Designing a minibinder against uroporphyrin-III C-methyltransferase

The target is a bacterial protein annotated as uroporphyrin-III C-methyltransferase, or possibly one domain of it.

Target sequence: MASFVLKRVYEQPAATDGKRILVDRLWPRGISKEKAHIDLWLKEIAPSDALRKQFHGKPDDWDAFCGAYADELTSETAQVAARELAQHLREGPVTLLYAARDEERNNAVALKIWLEKQGSLR

Starting binder, 93 residues: MSDFEIVEALVEEFFASEEVAEEFERKFAEGHEPGAPVVDAAIEEVLEFMRRKGFAKLAKKFADDEDQYLFLRYVVLDVLEKLYREWRRRRRR

Computed backbone of the complex, before any changes:
Amino acid sequence: MASFVLKRVYEQPAATDGKRILVDRLWPRGISKEKAHIDLWLKEIAPSDALRKQFHGKPDDWDAFCGAYADELTSETAQVAARELAQHLREGPVTLLYAARDEERNNAVALKIWLEKQGSLR
Amino acid sequence: MSDFEIVEALVEEFFASEEVAEEFERKFAEGHEPGAPVVDAAIEEVLEFMRRKGFAKLAKKFADDEDQYLFLRYVVLDVLEKLYREWRRRRRR
């Protein structure tokens, strides 16, 4: 049973990462395309810049962030991106990449939780 | 007022200048959409603006700290995307 792995984009790439998919709105600071080894930049699934601004530095508001992000993920554009992610996971290992320093409460964690709740995922 | 609120206000003040807005609209006309290269370039100007306004310590903090810089990126992106959308609307009329 495959599930999404989460990894900071600045960590060393590994062959076991499988398909490496960046889920941030902006390209990571200070990392070249050649060095990043990013297979897909799926910015359509990232939270909006307004949402990221609103909740930045507010870990106590985590549940509110997850709820607001889940609302954004109901859009047609986000749903197409979510189906693309699910298809990649069926084809092999997938690692979701993010830039945030907080490894427990970030947009990639929120996305993984949301994806796991969508009845079509394993 | 937190440091984040002060920085957000300074970013808004910077982009309220007609000279600044026209600068970025020229970049849009040249085909440069809001994205990491444009955002990071704008941040360099924002940091200099903050220093000139007497916020040199705050500018250094937000330039040097990974998490604070990330916040600044999203504040600047939000403003640039609004400016870009308004510029596009004016072009379509």

The target site is rich in basic side chains. A helix carries Asp49, Ala50, Arg52 and Lys53, a strand carries Arg8, and loops supply Arg25, Leu26, Trp27, Arg29, His56, Gly57 and Arg101. The binder meets this surface mainly through helix 5, helped by the preceding loop and helix 1.

All structures and outcomes here come from a prediction model, with nothing measured in the lab. Each round mutates the template, meaning the best design so far.

1. L70E+V75A+D78E makes the design less likely to bind, by the model. In the template, binder Val75 rests on target Lys53, Asp78 forms a salt bridge with that lysine, and Leu70 only grazes the target. The mutant has no reliable pose. Disturbed contacts at Lys53 may be the cause, but the three effects cannot be separated.

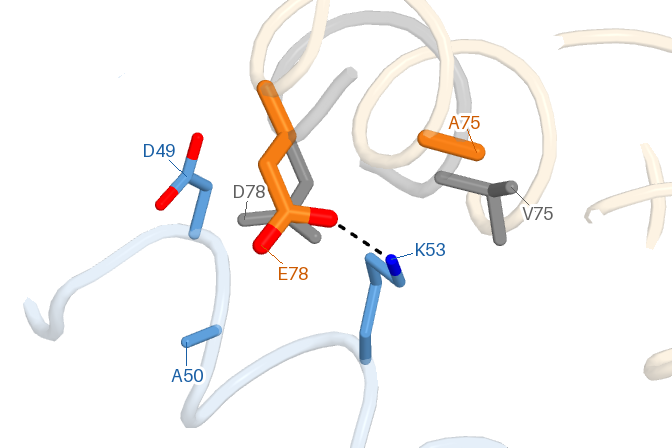
D78E and V75A near target Asp49, Ala50 and Lys53, with old side chains gray, new ones orange and target residues blue. Each close-up shows one of several predicted models, with close polar atoms joined by dashes; a bond that most other predictions lack is treated as absent in the text.

2. F4Y+E81S is predicted to diminish binding. Binder Phe4 lies against target His56, while Glu81 pairs with target Arg25 and sits near the like-charged Asp49. Tyrosine keeps the ring, whereas serine gives up the charge. The model cannot place this mutant with confidence.

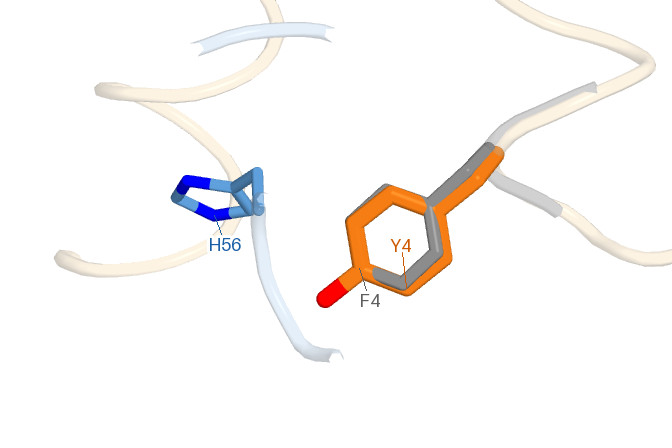
F4Y beside target His56, overlaid on the template's pose.

3. With E81S alone, predicted binding falls sharply, and no dependable pose emerges. Losing the salt bridge to target Arg25 is one possible contribution. The serine is harmful by itself, so round 2 need not count against the tyrosine.

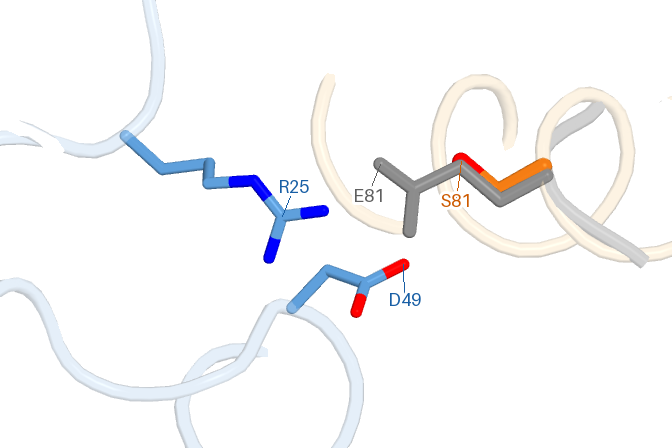
E81S near target Arg25 and Asp49, overlaid on the template's pose.

4. A9E+E12D+D78Y is predicted to boost binding, and this design becomes the template. Binder positions 9 and 12 make no lasting target contact before or after. Tyr78 gives up the aspartate's salt bridge and lies across target Asp49, Ala50 and Lys53, while binder Phe71 loses touch with Lys53. Broader packing and relief of repulsion from Asp49 plausibly explain the gain, although D78Y is not tested alone.

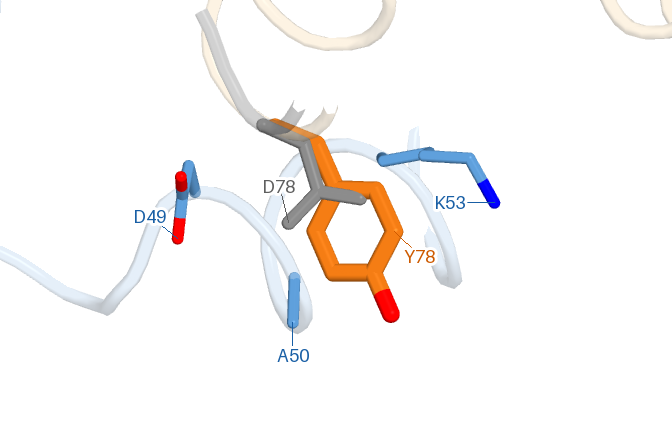
D78Y with target Asp49, Ala50 and Lys53.

5. E66M leaves the design less likely to bind, by the model. Binder Glu66, early in helix 5, forms a salt bridge with target Arg8. The neutral methionine finds no steady partner and the binder docks differently, suggesting that the charge pair helps set its orientation.

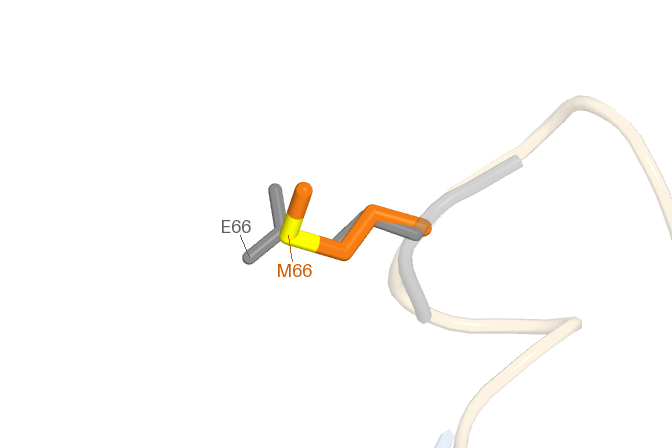
E66M, with the template overlaid on the new pose and no target residue near enough to draw.

6. For D12E+Y78E, the model predicts greatly diminished binding and finds no convincing pose. Binder Asp12 has no stable contact to lose, so suspicion falls on position 78. Glutamate removes the ring covering target Asp49, Ala50 and Lys53, and would return a negative charge to the vicinity of Asp49.

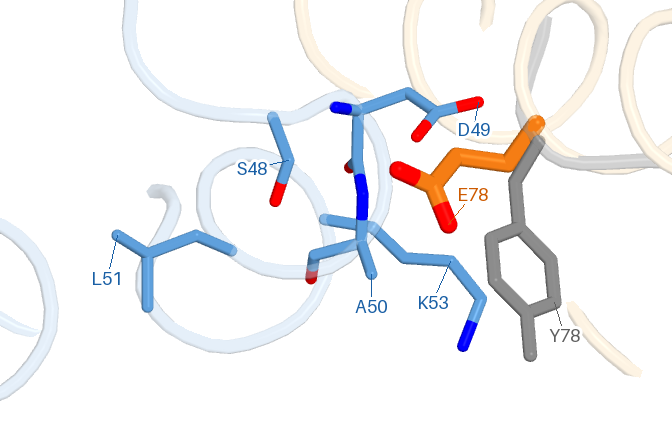
Y78E near target Asp49, Ala50 and Lys53, overlaid on the template's pose.

7. V39R+D65K+D67F is far less likely to bind, by the model. In the template, Asp65 pairs with target Arg101, Asp67 makes a backbone hydrogen bond with target His56, and Val39 has no regular contact. The mutant cannot be placed reliably. Removing two acids and adding two bases probably suits this positive site poorly.

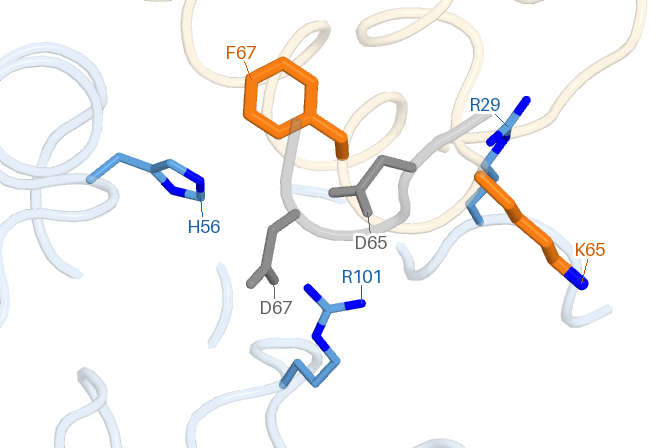
D67F and D65K near target Arg29, His56 and Arg101, overlaid on the template's pose.

8. R73I+Y74E diminishes predicted binding. Binder Arg73 and Tyr74 both lean on target Leu26, and they hydrogen-bond to the Trp27 backbone and Arg52, respectively. The mutant adopts another pose, with Ile73 disengaged and Glu74 paired with target Arg29. That new salt bridge apparently fails to repay the lost packing and hydrogen bonds.

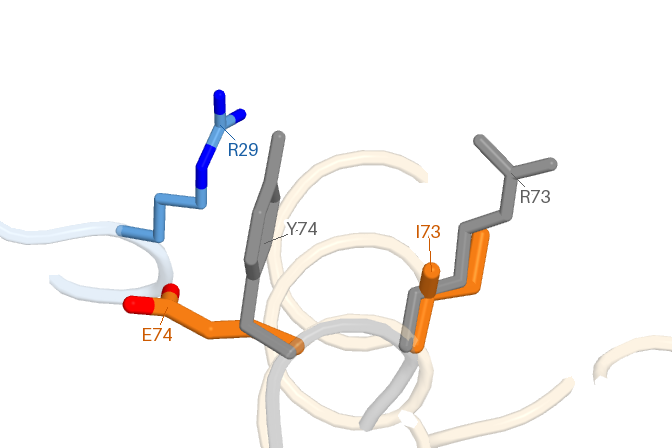
Y74E and R73I with target Arg29, the template overlaid on the new pose.

9. E66L+L77M brings a large drop in predicted binding, with no trustworthy pose. Leucine cannot keep binder Glu66's salt bridge to target Arg8, echoing round 5. Methionine may also fit less well where the branched Leu77 nestles against target Arg25, Leu26 and Asp49.

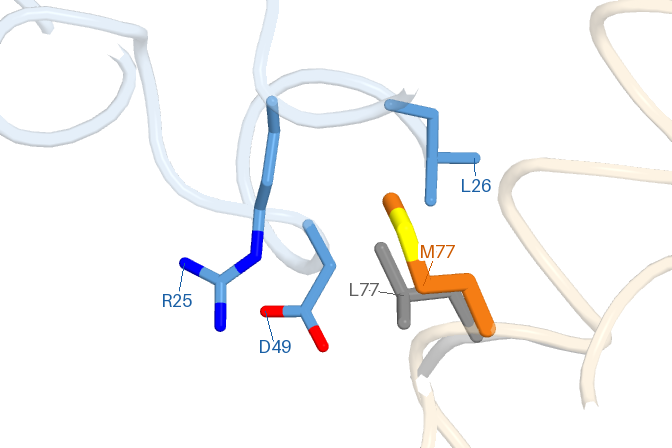
L77M near target Arg25, Leu26 and Asp49, overlaid on the template's pose.

10. F4Y+E8D makes the design more likely to bind, by the model, and both mutations are carried forward. These helix 1 positions keep their partners: Tyr4 lies against target His56, and Asp8 pairs with target Lys53. A shorter acid might hold the salt bridge with less flexibility, but the unchanged contacts do not explain the gain.

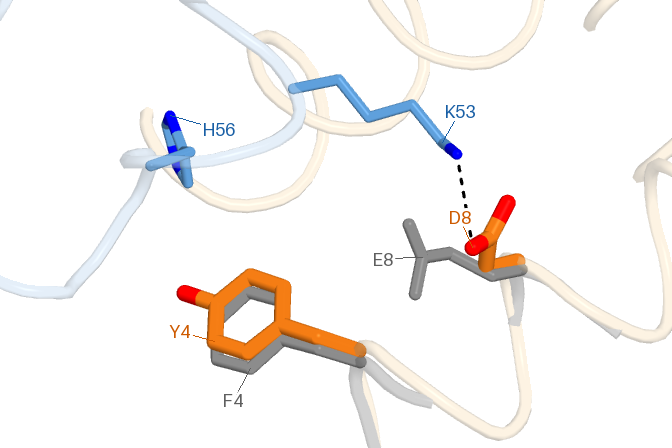
E8D and F4Y with target Lys53 and His56.

11. I6R+E25R+L70D boosts predicted binding and gives the next template. Binder positions 6 and 25 have no steady target contact in either form. At position 70, a leucine touching target His56 becomes an aspartate paired with target Arg52, and binder Arg73 gains packing against target Arg29. The new salt bridge is the likeliest contributor, though the other mutations may matter too.

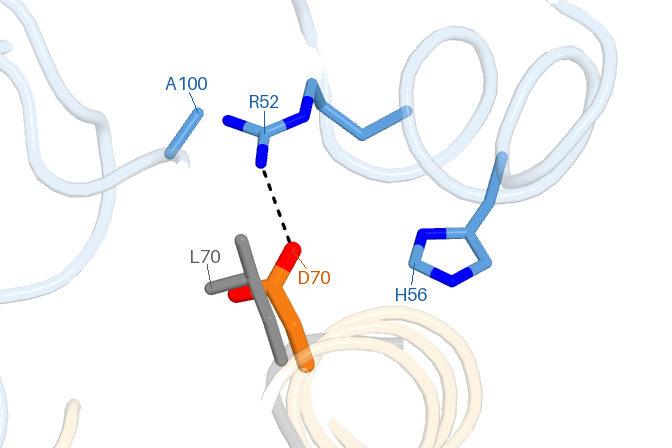
L70D with target Arg52, His56 and Ala100.

12. E81S, made on this newer template, is predicted to diminish binding greatly. Binder Glu81 now only brushes target Asp49, and Ser81 skims target Gln12 in an altered pose. Such faint contacts do not account for the loss, so the earlier salt bridge to target Arg25 cannot be the whole reason glutamate is preferred.

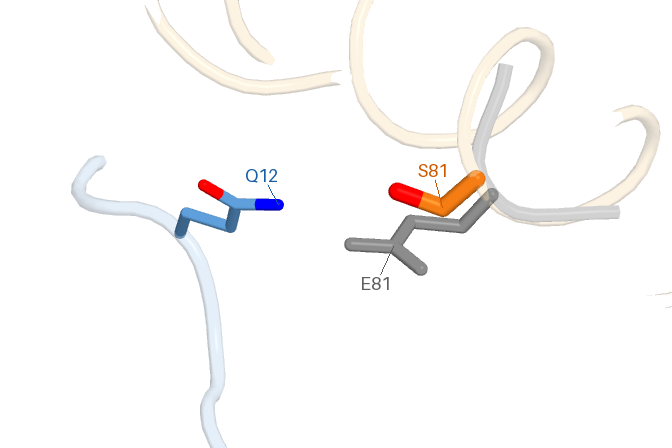
E81S with target Gln12, the template overlaid on the new pose.

13. With F71E, the design is more likely to bind, by the model, and the mutation joins the template. Glutamate lies against target His56 just as phenylalanine does. Elsewhere, binder Tyr4 reaches target Gly57, Asp8 gains a hydrogen bond to His56, and Tyr74 meets target Arg25. An acid probably suits the basic surroundings and lets both helices settle more snugly.

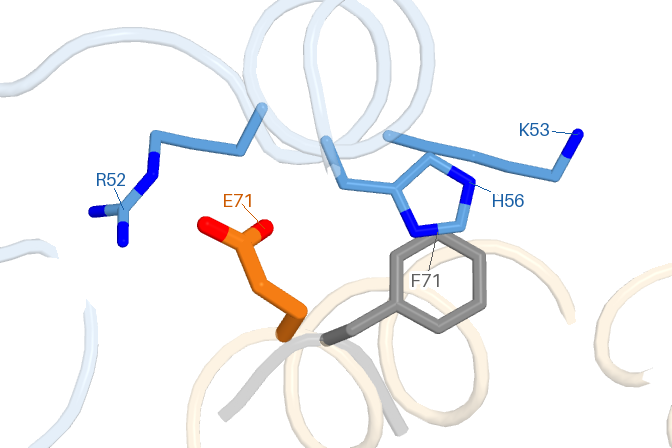
F71E with target Arg52, Lys53 and His56.

14. D67Q+Y69W+R73W sharply diminishes predicted binding and leaves the pose uncertain. In the template, Asp67 now pairs with target Arg101, Tyr69 rests on target Arg29, and Arg73 hydrogen-bonds to the target's Trp27 backbone. Glutamine removes a charge, and two bulky tryptophans may crowd the target loop.

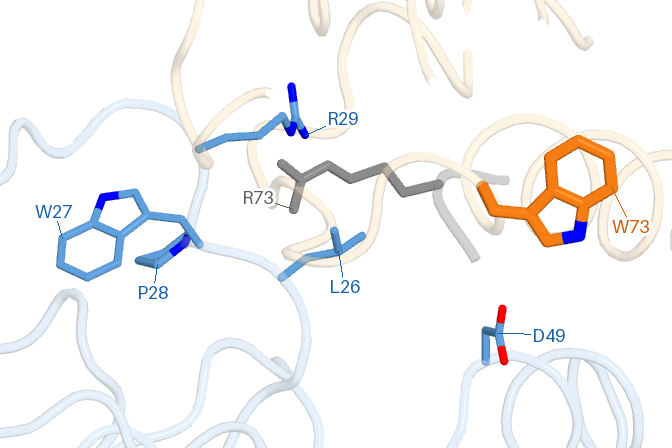
R73W near target Leu26, Trp27 and Arg29, overlaid on the template's pose.

15. By the model, D8E+D70E+E71I is much less likely to bind, and no firm pose is found. Binder Asp8 and Asp70 keep their charge but grow longer, which could misalign their salt bridges to target Lys53 and Arg52. Isoleucine also removes the acid beside target His56. The share of each mutation is unknown.

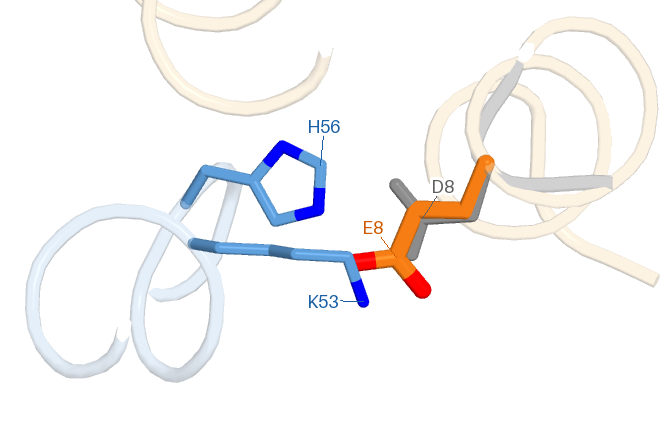
D8E near target Lys53 and His56, overlaid on the template's pose.

16. R73Q+Y74N+Y78N causes a steep fall in predicted binding, without a credible pose. The three original binder residues span the target from Leu26 to Lys53, with Tyr74 hydrogen-bonding to both the Leu26 backbone and Arg52. Smaller amides can form hydrogen bonds too, but probably lack the reach and packing surface.

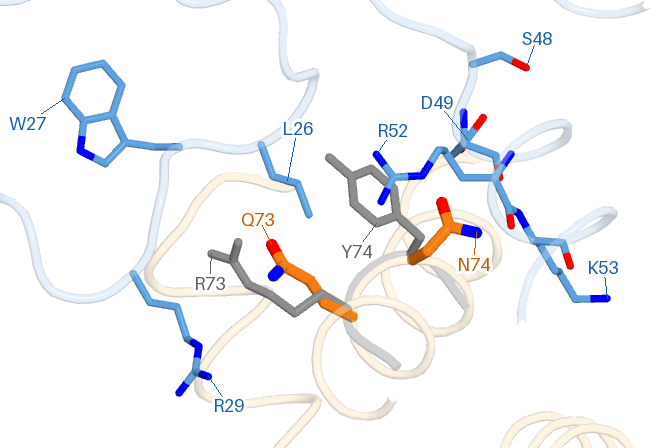
Y74N and R73Q near target Leu26, Trp27, Arg29 and Arg52, overlaid on the template's pose.

17. E66D+Y74K+L77A is predicted to diminish binding severely, and its placement is unresolved. Binder Glu66 bridges target Arg8 and Arg101, which a shorter acid may fail to do. Lysine and alanine would also strip away much of the packing against target Arg25 and Leu26, while bringing a positive charge near Arg52.

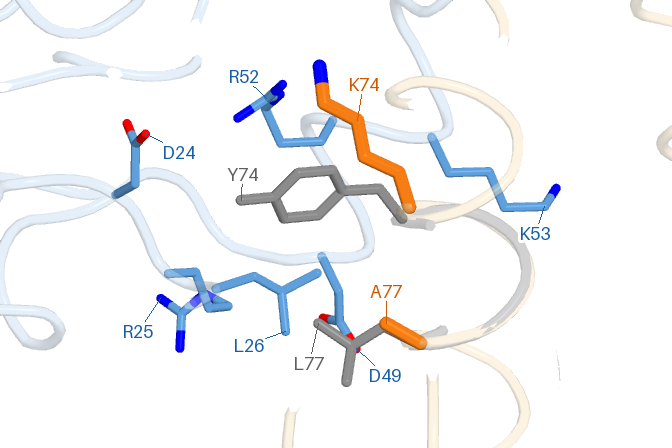
Y74K and L77A near target Arg25, Leu26, Asp49 and Arg52, overlaid on the template's pose.

18. Y4R+D65N+Y69F makes binding far less likely, by the model, which settles on no clear pose. Binder Tyr4 loses the ring that lies on target His56 and Gly57, and Asp65 loses the charge that pairs with target Arg101. Keeping a ring at position 69, beside target Arg29, looks milder, but that mutation is not isolated.

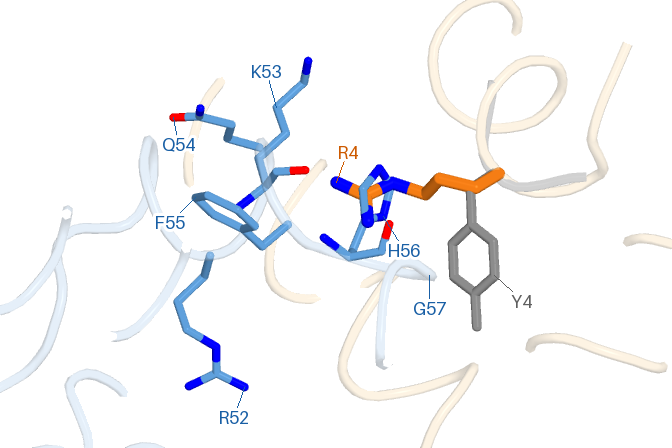
Y4R near target Lys53, His56 and Gly57, overlaid on the template's pose.

The best design comes from round 13 and carries F4Y+I6R+E8D+A9E+E12D+E25R+L70D+F71E+D78Y. By the model, it is far more likely to bind than the starting binder, and its interface is confidently predicted.

Final sequence: MSDYERVDELVDEFFASEEVAEEFRRKFAEGHEPGAPVVDAAIEEVLEFMRRKGFAKLAKKFADDEDQYDELRYVVLYVLEKLYREWRRRRRR

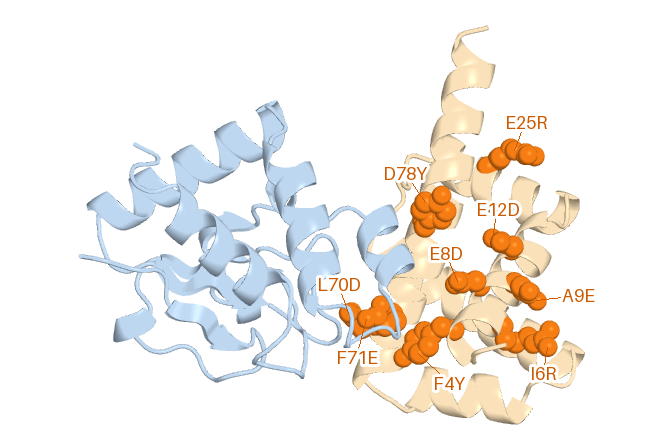
The final complex, with the target pale blue, the binder pale orange and side chains that differ from the start as orange spheres.

Against this target, the predictions favor well-placed acids beside a patch of large packing residues. Binder Asp65, Glu66 and Asp67 gather at target Arg101, with Glu66 also reaching Arg8. Binder Asp70 pairs with target Arg52 and binder Asp8 with target Lys53, while Glu71 and the ring of Tyr4 lie against target His56. Along helix 5, Tyr69, Arg73, Tyr74, Val75, Leu77 and Tyr78 cover the target's Leu26 loop and Asp49 helix, with Arg73 and Tyr74 adding hydrogen bonds to the loop's backbone. Binder Glu81 is strongly preferred over serine, although its contacts do not show why.

The predictions disfavor removing the acids at binder positions 65 to 67, placing an acid at 78 beside target Asp49, and replacing the packing residues with small or charged ones. Most of these lessons come from combined mutations, so the most direct evidence is for glutamate at binder positions 66, 71 and 81.